The starting design is a 79-residue helical minibinder, and its target is a ricin B lectin domain-containing protein from Paenibacillus larvae.

Target sequence: MYQIVTALNDTSVVDLNRSDNEVTLWSNHGGDNQKWKFVYNRDKTAYQIKSVSDKNLVLAWNAIPNSKQVFATPNQYKEEHYWILEECKDGYYIIKNKKDPTLVLDVTDSKTANGTKIKVHPQHPPTEAIWNINAQKFKLRSVW

Starting design: QSLTPEEEAELLARRLRSSKSLQEAREVASGLTIAQAIRVHKRLAAQGGSEEHPDLTTRFMNGDDDDDDDEERRRRRRQ

Predicted starting complex, target first:
């Protein structure tokens, strides 16, 4: 089981809001809604990211026109339910969507306040401001 | 000089492919960090081959020793 920790502050985590299945950044409290399992699919060379709080829910991009929404949804094995884990030199990860690998997990506006939405966004070039780059970098922290 | 992460992943993937038993494969997989497991997954995919013990790295990286995911895979394969 893992927490997905933002590089913005190395403490806030990707959190599932069980009331509406929205995915936001939240301060770490160790709840199962802040814990994830990474399940490899060999044919897709990508991972599903399953909620520990509900094993039927996977992290997904809402791939309708113009949507950047990320949420947890019942697994339907769609391409947008899979993620590619790209390791950075510093040990952080860029988490790319399998349906469109130019889109990566992103902390909206690089803010760390509780409830900040997690979305997909085009990956920033390495010349971008550091806080915008760090909004797209995550550490996978073991918890068990 | 220590191995690069890529060289290590190749070595670990080779050990998994050459495992003679499920127990040997479990010993290799149980010692992997998540970073090592992710690199091993990429190396195995690039080589096009698979072991007879395909989900051990996923199981151990998530802390699952005996879980529903392995049973679910076997069930899907039969259907």
């Amino acid at each position: 089981m893992y927490q997905i920790v933002t590089a913005l502050n190395d403490t806030s985590v990707v959190d599932l809001n069980r009331s509406d299945n929205e995915v936001t950044l939240w301060s770490n409290h160790g709840g199962d809604n802040q814990k994830w399992k990474f399940v490899y699919n060999r044919d897709k060379t990508a991972y599903q990211i399953k909620s520990v709080s509900d094993k039927n829910l996977v992290l997904a991009w809402n791939a309708i026109p113009n949507s950047k929404q990320v949420f947890a949804t019942p697994n339907q094995y769609k391409e947008e339910h899979y993620w590619i884990l790209e390791e950075c030199k510093d040990g952080y990860y860029i988490i790319k969507n399998k349906k469109d690998p130019t889109l990566v997990l992103d902390v909206t506006d690089s803010k760390t306040a509780n409830g900040t939405k997690i979305k997909v966004h085009p990956q920033h070039p390495p010349t971008e401001a550091i806080w915008n780059i760090n909004a797209q970098k995550f550490k996978l922290r073991s918890v068990w | 000089q220590s191995l690069t992460p890529e060289e290590e992943a190749e070595l670990l993937a080779r050990r998994l492919r050459s495992s003679k038993s499920l127990q040997e494969a479990r010993e290799v997989a149980s010692g992997l960090t998540i970073a090592q497991a992710i690199r091993v997954h990429k190396r195995l995919a690039a080589q096009g081959g698979s072991e007879e013990h395909p989900d051990l790295t996923t199981r151990f990286m998530n802390g699952d020793d005996d879980d529903d995911d392995d049973e679910e895979r076997r069930r899907r394969r039969r259907q």

The binder lays its third and fourth helices across a surface made mostly of strands. Helix 3 brings Ile34 and Ile38 to a hydrophobic patch, His41 to a pair of tyrosines and Arg39 to a glutamate. From helix 4, Met61 and Asn62 hydrogen-bond near the target's amino terminus, and beyond them two binder aspartates pair with target lysines.

All structures and changes in binding described here are predictions, not measurements. Each candidate is made from the running best, initially the starting design, and its substitutions are carried forward only if it ranks higher.

## Candidate 1: Gly49 and Glu51

The binder receives alanine in place of Gly49, a loop residue with no steady target contact, and aspartate in place of Glu51, which grazes the target's Arg42. The candidate scores below the starting design. Its placement on the target is uncertain; a stiffer loop or a shorter acidic side chain could be responsible.

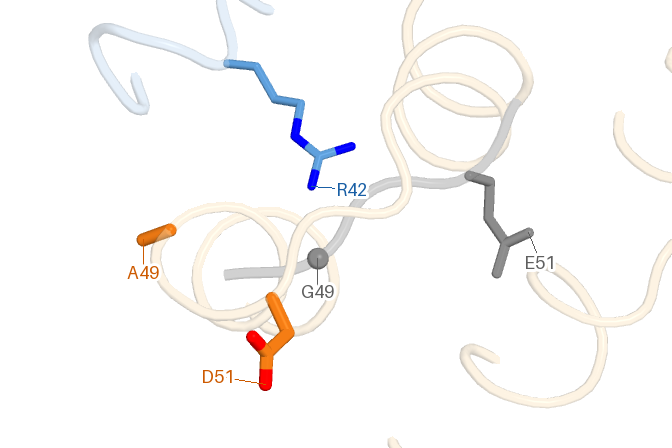
Ala49 and Asp51 overlaid on the earlier pose near target Arg42, with old side chains gray, new ones orange and target residues blue. The close-ups each come from a single predicted structure, whose polar contacts are dashed; some don't hold up in repeat predictions, and the text doesn't count them.

## Candidate 2: Arg39 and Asn62

Methionine in place of Arg39 accompanies phenylalanine in place of Asn62. The arginine forms a salt bridge with target Glu87, while the asparagine hydrogen-bonds to the target backbone at Met1 and Phe38. The pair is predicted to be harmful. No reliable arrangement emerges, but neither new side chain can form polar bonds, a plausible cost.

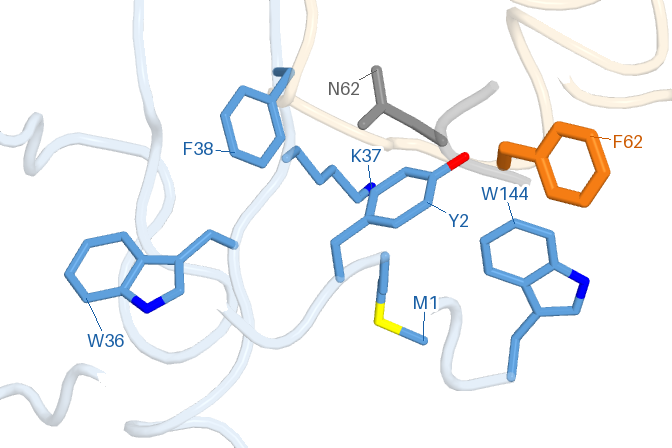
Phenylalanine in place of Asn62, overlaid on the earlier pose near target Met1, Lys37 and Phe38.

## Candidate 3: His41 and Glu72

This candidate has asparagine in place of His41 and aspartate in place of Glu72. The histidine rests against target Tyr40 and Tyr47 and hydrogen-bonds to the latter; the glutamate has no lasting target partner. The combination is predicted to be tolerated, ranking about level with the running best, and is not kept. Its contacts are too uncertain to explain why.

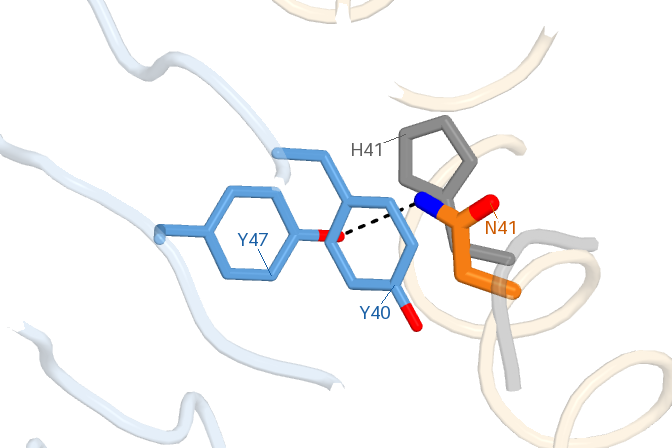
Asparagine in place of His41, beside target Tyr40 and Tyr47.

## Candidate 4: His41

Asparagine in place of His41 now appears alone, facing the same two target tyrosines. It ranks lower than the running best. The complex is not reliably modelled, though losing the ring may reduce packing. The contrast with the previous candidate suggests that binder Asp72 offsets the cost, for no evident structural reason.

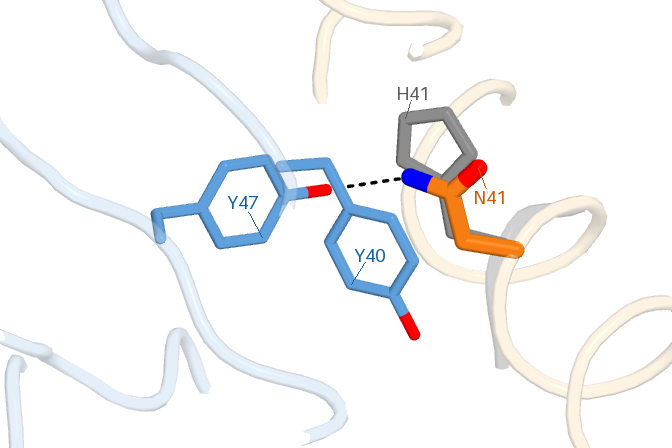
The lone substitution of asparagine for His41, with target Tyr40 and Tyr47.

## Candidate 5: Asp68

Glutamate in place of Asp68 lengthens a helix 5 side chain that pairs with target Lys55. The substitution is predicted to be damaging. Since the charge is preserved and the new geometry is uncertain, the cause remains unexplained.

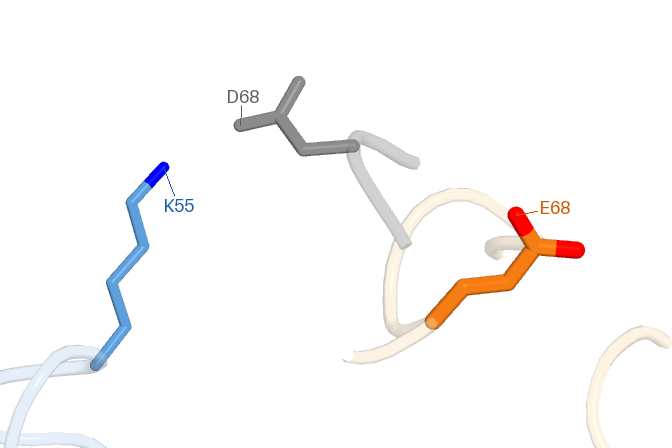
Glutamate in place of Asp68, superimposed on the earlier pose beside target Lys55.

## Candidate 6: His41

Glycine in place of His41 removes the side chain that meets target Tyr40 and Tyr47. This candidate scores below the running best. It has no dependable placement, but glycine offers the tyrosines little surface and may also loosen helix 3.

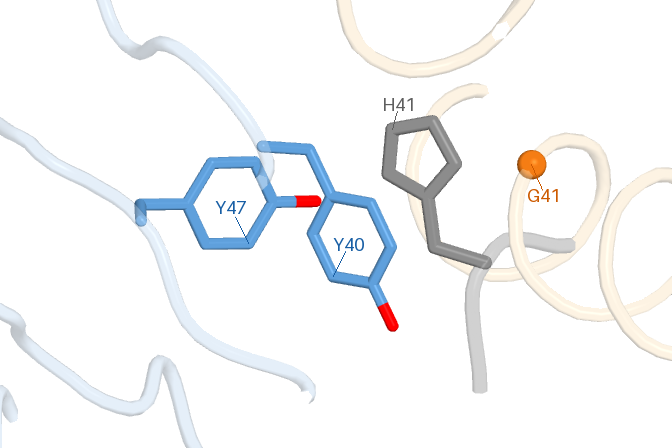
Glycine in place of His41, opposite target Tyr40 and Tyr47.

## Candidate 7: His41

Valine in place of His41 presents a compact hydrophobic group to the same tyrosine pair. The change is predicted to be harmful. Although its contacts cannot be assigned, valine lacks both the flat ring and the side-chain hydrogen bonding of histidine, and either could matter.

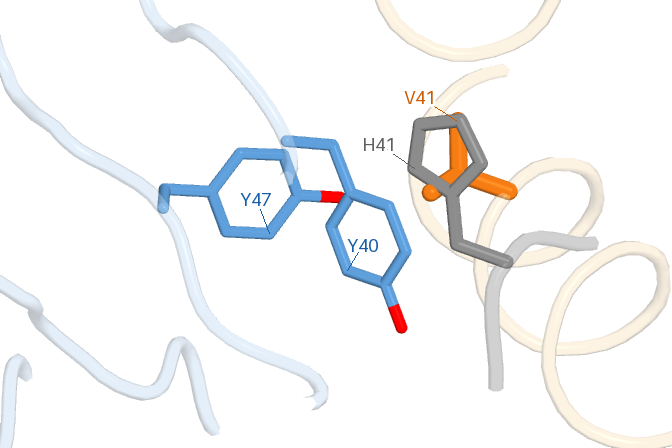
Valine in place of His41, next to target Tyr40 and Tyr47.

## Candidate 8: Ile34

Threonine in place of Ile34 introduces a hydroxyl where the binder leans on target Tyr2 and Leu140. The candidate ranks lower than the running best, still the starting design. With no trustworthy model of this complex, the contacts supply no explanation.

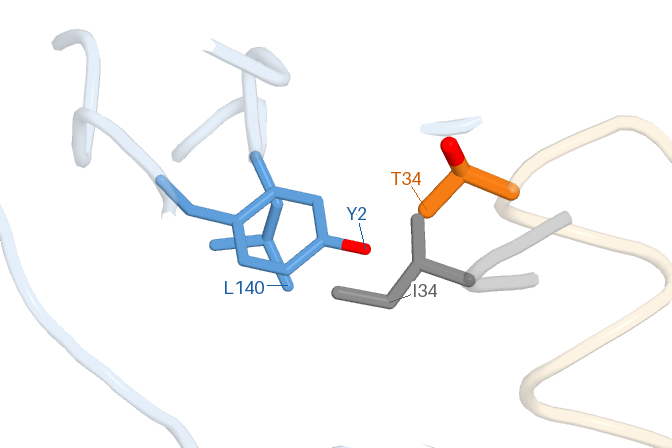
Threonine in place of Ile34, overlaid on the earlier pose with target Tyr2 and Leu140.

## Candidate 9: Met61 and Asn62

Helix 4 takes phenylalanine in place of Met61 and tryptophan in place of Asn62. The methionine lies against target Tyr47 and bonds through its backbone to Tyr2, while the asparagine engages the target backbone. Together they are predicted to be damaging. The fit is unresolved; two adjacent rings may be too bulky for such a close approach.

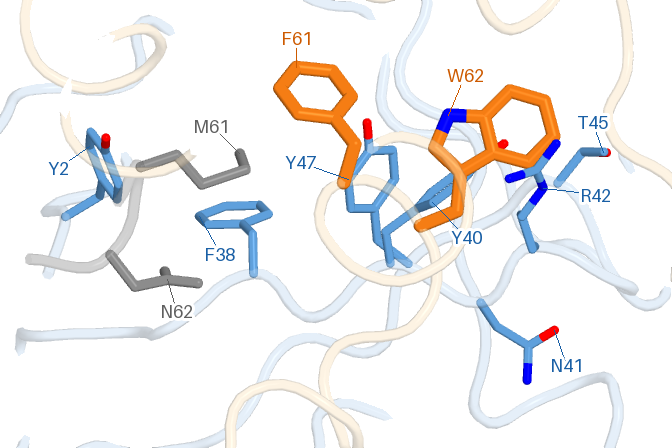
Phe61 and Trp62 laid onto the earlier pose near target Tyr2, Phe38, Tyr40 and Tyr47.

## Candidate 10: Gly63

Isoleucine in place of Gly63 adds a branched side chain to a binder loop that only brushes target Met1 and Trp144. It scores below the running best. No new contacts can be trusted, but the loop may need the backbone freedom of glycine.

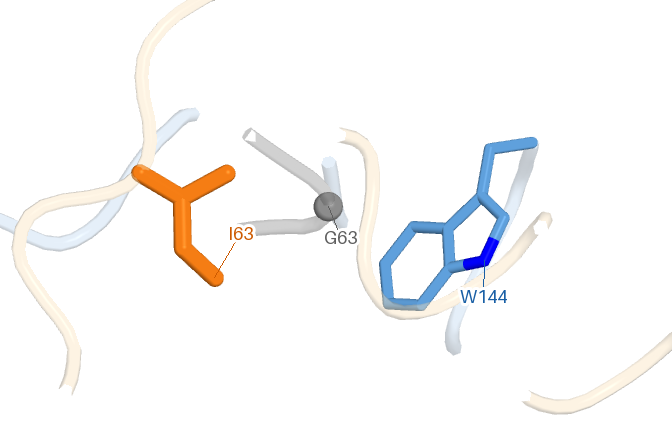
Isoleucine in place of Gly63, superimposed on the earlier pose near target Trp144.

## Candidate 11: Gly63

Proline in place of Gly63 constrains the same loop beside target Met1 and Trp144. This too ranks lower, and its position on the target is unsettled. Both replacements restrict the backbone, consistent with a need for flexibility just after helix 4.

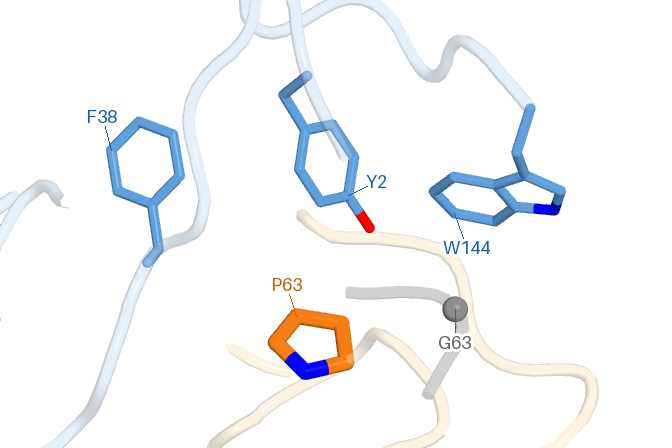
Proline in place of Gly63, overlaid on the earlier pose with target Tyr2, Phe38 and Trp144.

## Candidate 12: Ile38 and Asp68

Methionine in place of Ile38 alters the contact with target Leu85 and Tyr93, and asparagine in place of Asp68 neutralizes the partner of target Lys55. The pair is predicted to be harmful. Without a reliable structure, poorer hydrophobic fit and lost charge are both possible causes.

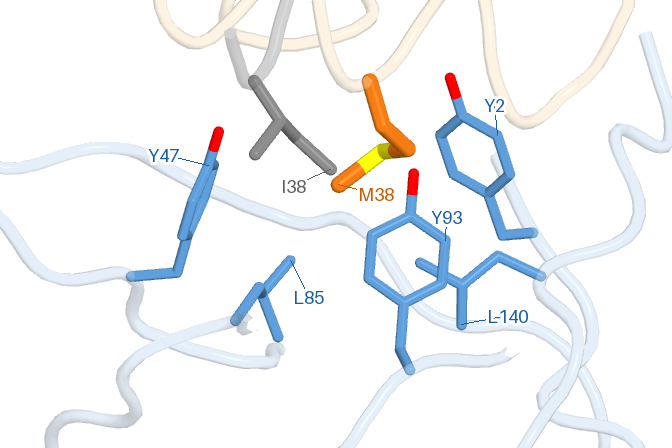
Methionine in place of Ile38, among target Tyr2, Tyr47, Leu85, Tyr93 and Leu140.

## Candidate 13: Arg39

Tyrosine in place of Arg39 sets an aromatic ring at the site of the salt bridge to target Glu87. The candidate scores below the running best. Its contacts are uncertain, but like the earlier methionine, tyrosine is uncharged, suggesting that this glutamate favors a positive partner.

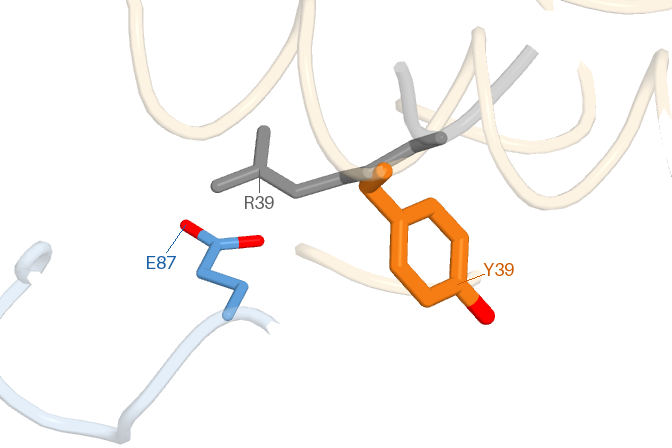
Tyrosine in place of Arg39, laid onto the earlier pose beside target Glu87.

## Candidate 14: Arg14 and Pro54

Serine in place of Arg14, in helix 1, comes with isoleucine in place of Pro54, in helix 4. Neither original residue touches the target consistently. The candidate ranks far higher and becomes the running best, carrying both substitutions forward.

Ile54 settles against target Tyr40 and Arg42, while Ser14 makes no steady contact. Binder Ala45 now also meets Tyr40, and binder Glu51 forms a salt bridge with Arg42, although it approaches the like charge of target Asp43. The bridge from binder Asp68 to target Lys55 is lost. Added hydrophobic packing and removal of a proline from a helix make Ile54 the likelier cause, but neither substitution is tested alone.

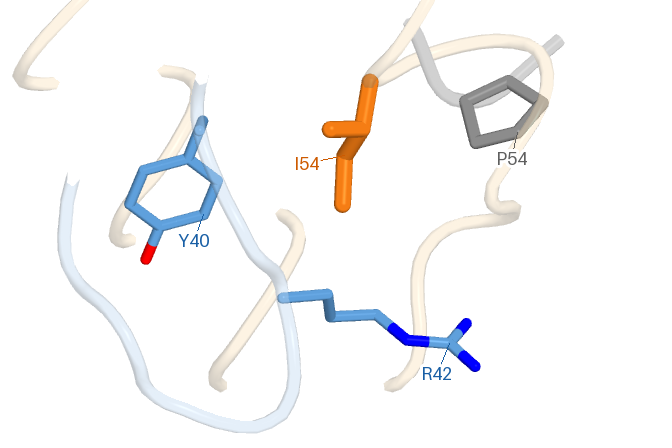
Isoleucine in place of Pro54, with target Tyr40 and Arg42.

## Candidate 15: Ala35 and Lys42

Helix 3 receives phenylalanine in place of Ala35, which lightly contacts target Glu87 and Tyr93, and isoleucine in place of Lys42, which hydrogen-bonds to the backbone of target Leu85. The result is predicted to be highly damaging. No clear binding arrangement remains, perhaps because the ring crowds the interface or because isoleucine cannot supply that bond.

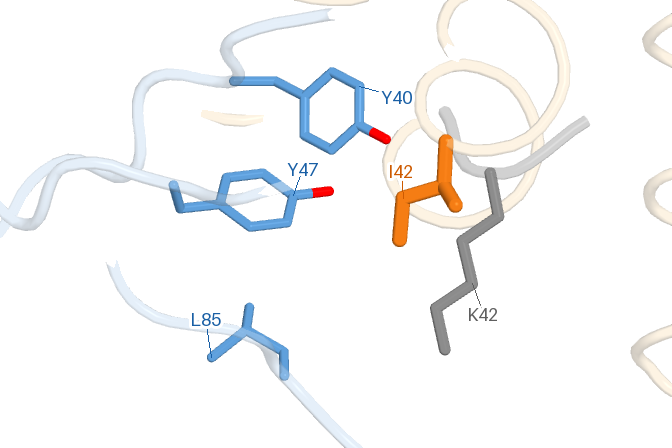
Isoleucine in place of Lys42, overlaid on the earlier pose near target Tyr40, Tyr47 and Leu85.

## Candidate 16: Ala35 and Asn62

Serine in place of Ala35, beside target Glu87 and Tyr93, is paired with lysine in place of Asn62, which bonds to target Met1 and Phe38 and rests on Lys37. This candidate scores far below the running best. Its geometry is doubtful. The new lysine might disrupt the backbone bonds or repel Lys37, though a cost from serine cannot be excluded.

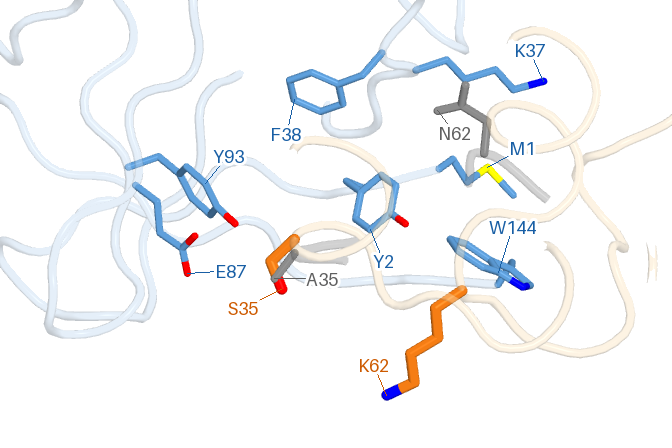
Lys62 and Ser35 superimposed on the earlier pose near target Met1, Lys37, Phe38, Glu87 and Tyr93.

## Candidate 17: Thr58 and Met61

Here the binder has glycine in place of Thr58, which contacts target Val39, and glutamate in place of Met61, which sits against target Phe38 and Tyr47. The combination is predicted to be very harmful. The complex is poorly defined, but glycine could weaken helix 4, and burying a charge among aromatic rings is usually costly.

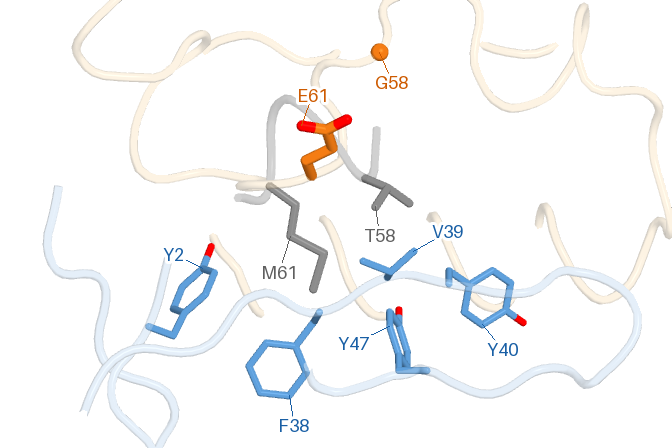
Glu61 and Gly58 laid onto the earlier pose near target Phe38, Val39 and Tyr47.

## Candidate 18: His41

Phenylalanine in place of His41 exchanges one ring for another against target Tyr40 and Tyr47. The candidate ranks far lower. Phenylalanine still contacts both tyrosines, but the hydrogen bond to Tyr47 disappears. Binder Lys42 also loses its bond to target Leu85, and binder Met61 its contact with Tyr47. Aromatic packing alone therefore seems insufficient: histidine's smaller, polar ring probably lets its neighbors seat properly as well.

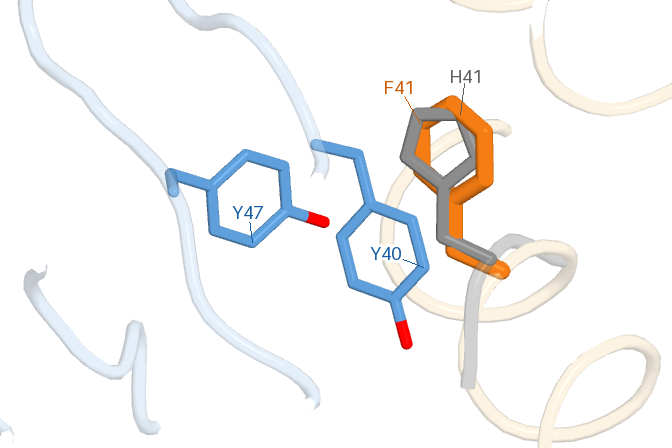
Phenylalanine in place of His41, against target Tyr40 and Tyr47.

## Candidate 19: Ile34

Threonine in place of Ile34 returns at the contact with target Tyr2 and Leu140, now in a binder carrying Ser14 and Ile54. It is predicted to be strongly advantageous and joins the running best. Threonine keeps both contacts and adds a hydrogen bond to Tyr2, plausibly because its methyl and hydroxyl groups suit a partly polar site. The same substitution ranks lower in the starting design, so its benefit depends on context, perhaps on a better-seated helix 4.

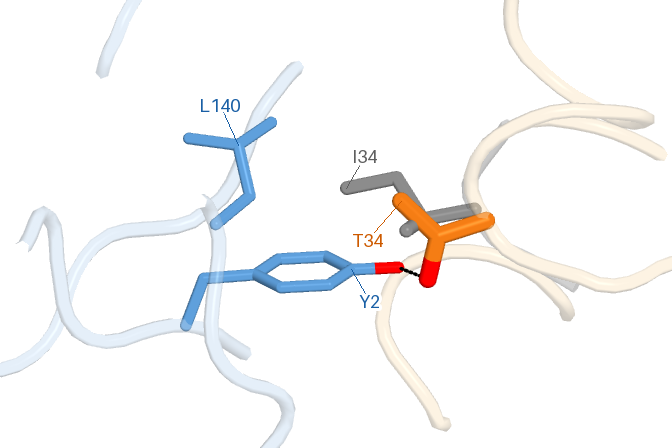
Threonine in place of Ile34, beside target Tyr2 and Leu140.

## The resulting design and the target's preferences

The best design overall is candidate 19, which ranks far above the start. It has serine in place of Arg14, threonine in place of Ile34 and isoleucine in place of Pro54, and its interface is modelled with confidence.

Final design: QSLTPEEEAELLASRLRSSKSLQEAREVASGLTTAQAIRVHKRLAAQGGSEEHIDLTTRFMNGDDDDDDDEERRRRRRQ

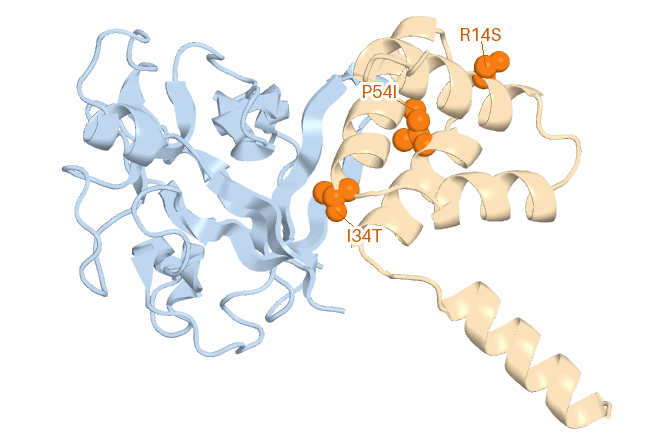
The whole final complex, with the target pale blue, the binder pale orange and side chains that differ from the start as orange spheres.

The predictions favor a binder whose two contacting helices combine close packing with well-placed hydrogen bonds. On helix 3, they prefer histidine at position 41 against target Tyr40 and Tyr47, a positive side chain at 39 opposite target Glu87, and, once Ser14 and Ile54 are present, threonine at 34 beside target Tyr2. Small Ala35, hydrophobic Ile38 and the hydrogen-bond donor Lys42 also appear worth keeping in the binder, although each is changed only as part of a pair.

On helix 4, with the same caveat, they favor a branched hydrophobic residue at 54 against target Tyr40 and Arg42, glutamate at 51 to pair with that arginine, threonine at 58 over target Val39, methionine at 61 among the target's aromatic rings, and asparagine at 62 to bond with its backbone. They weigh against stiffening the binder's loop at Gly63, putting bulky rings or charges at 61 and 62, and trading the polar side chains at 39 and 41 for hydrophobic bulk.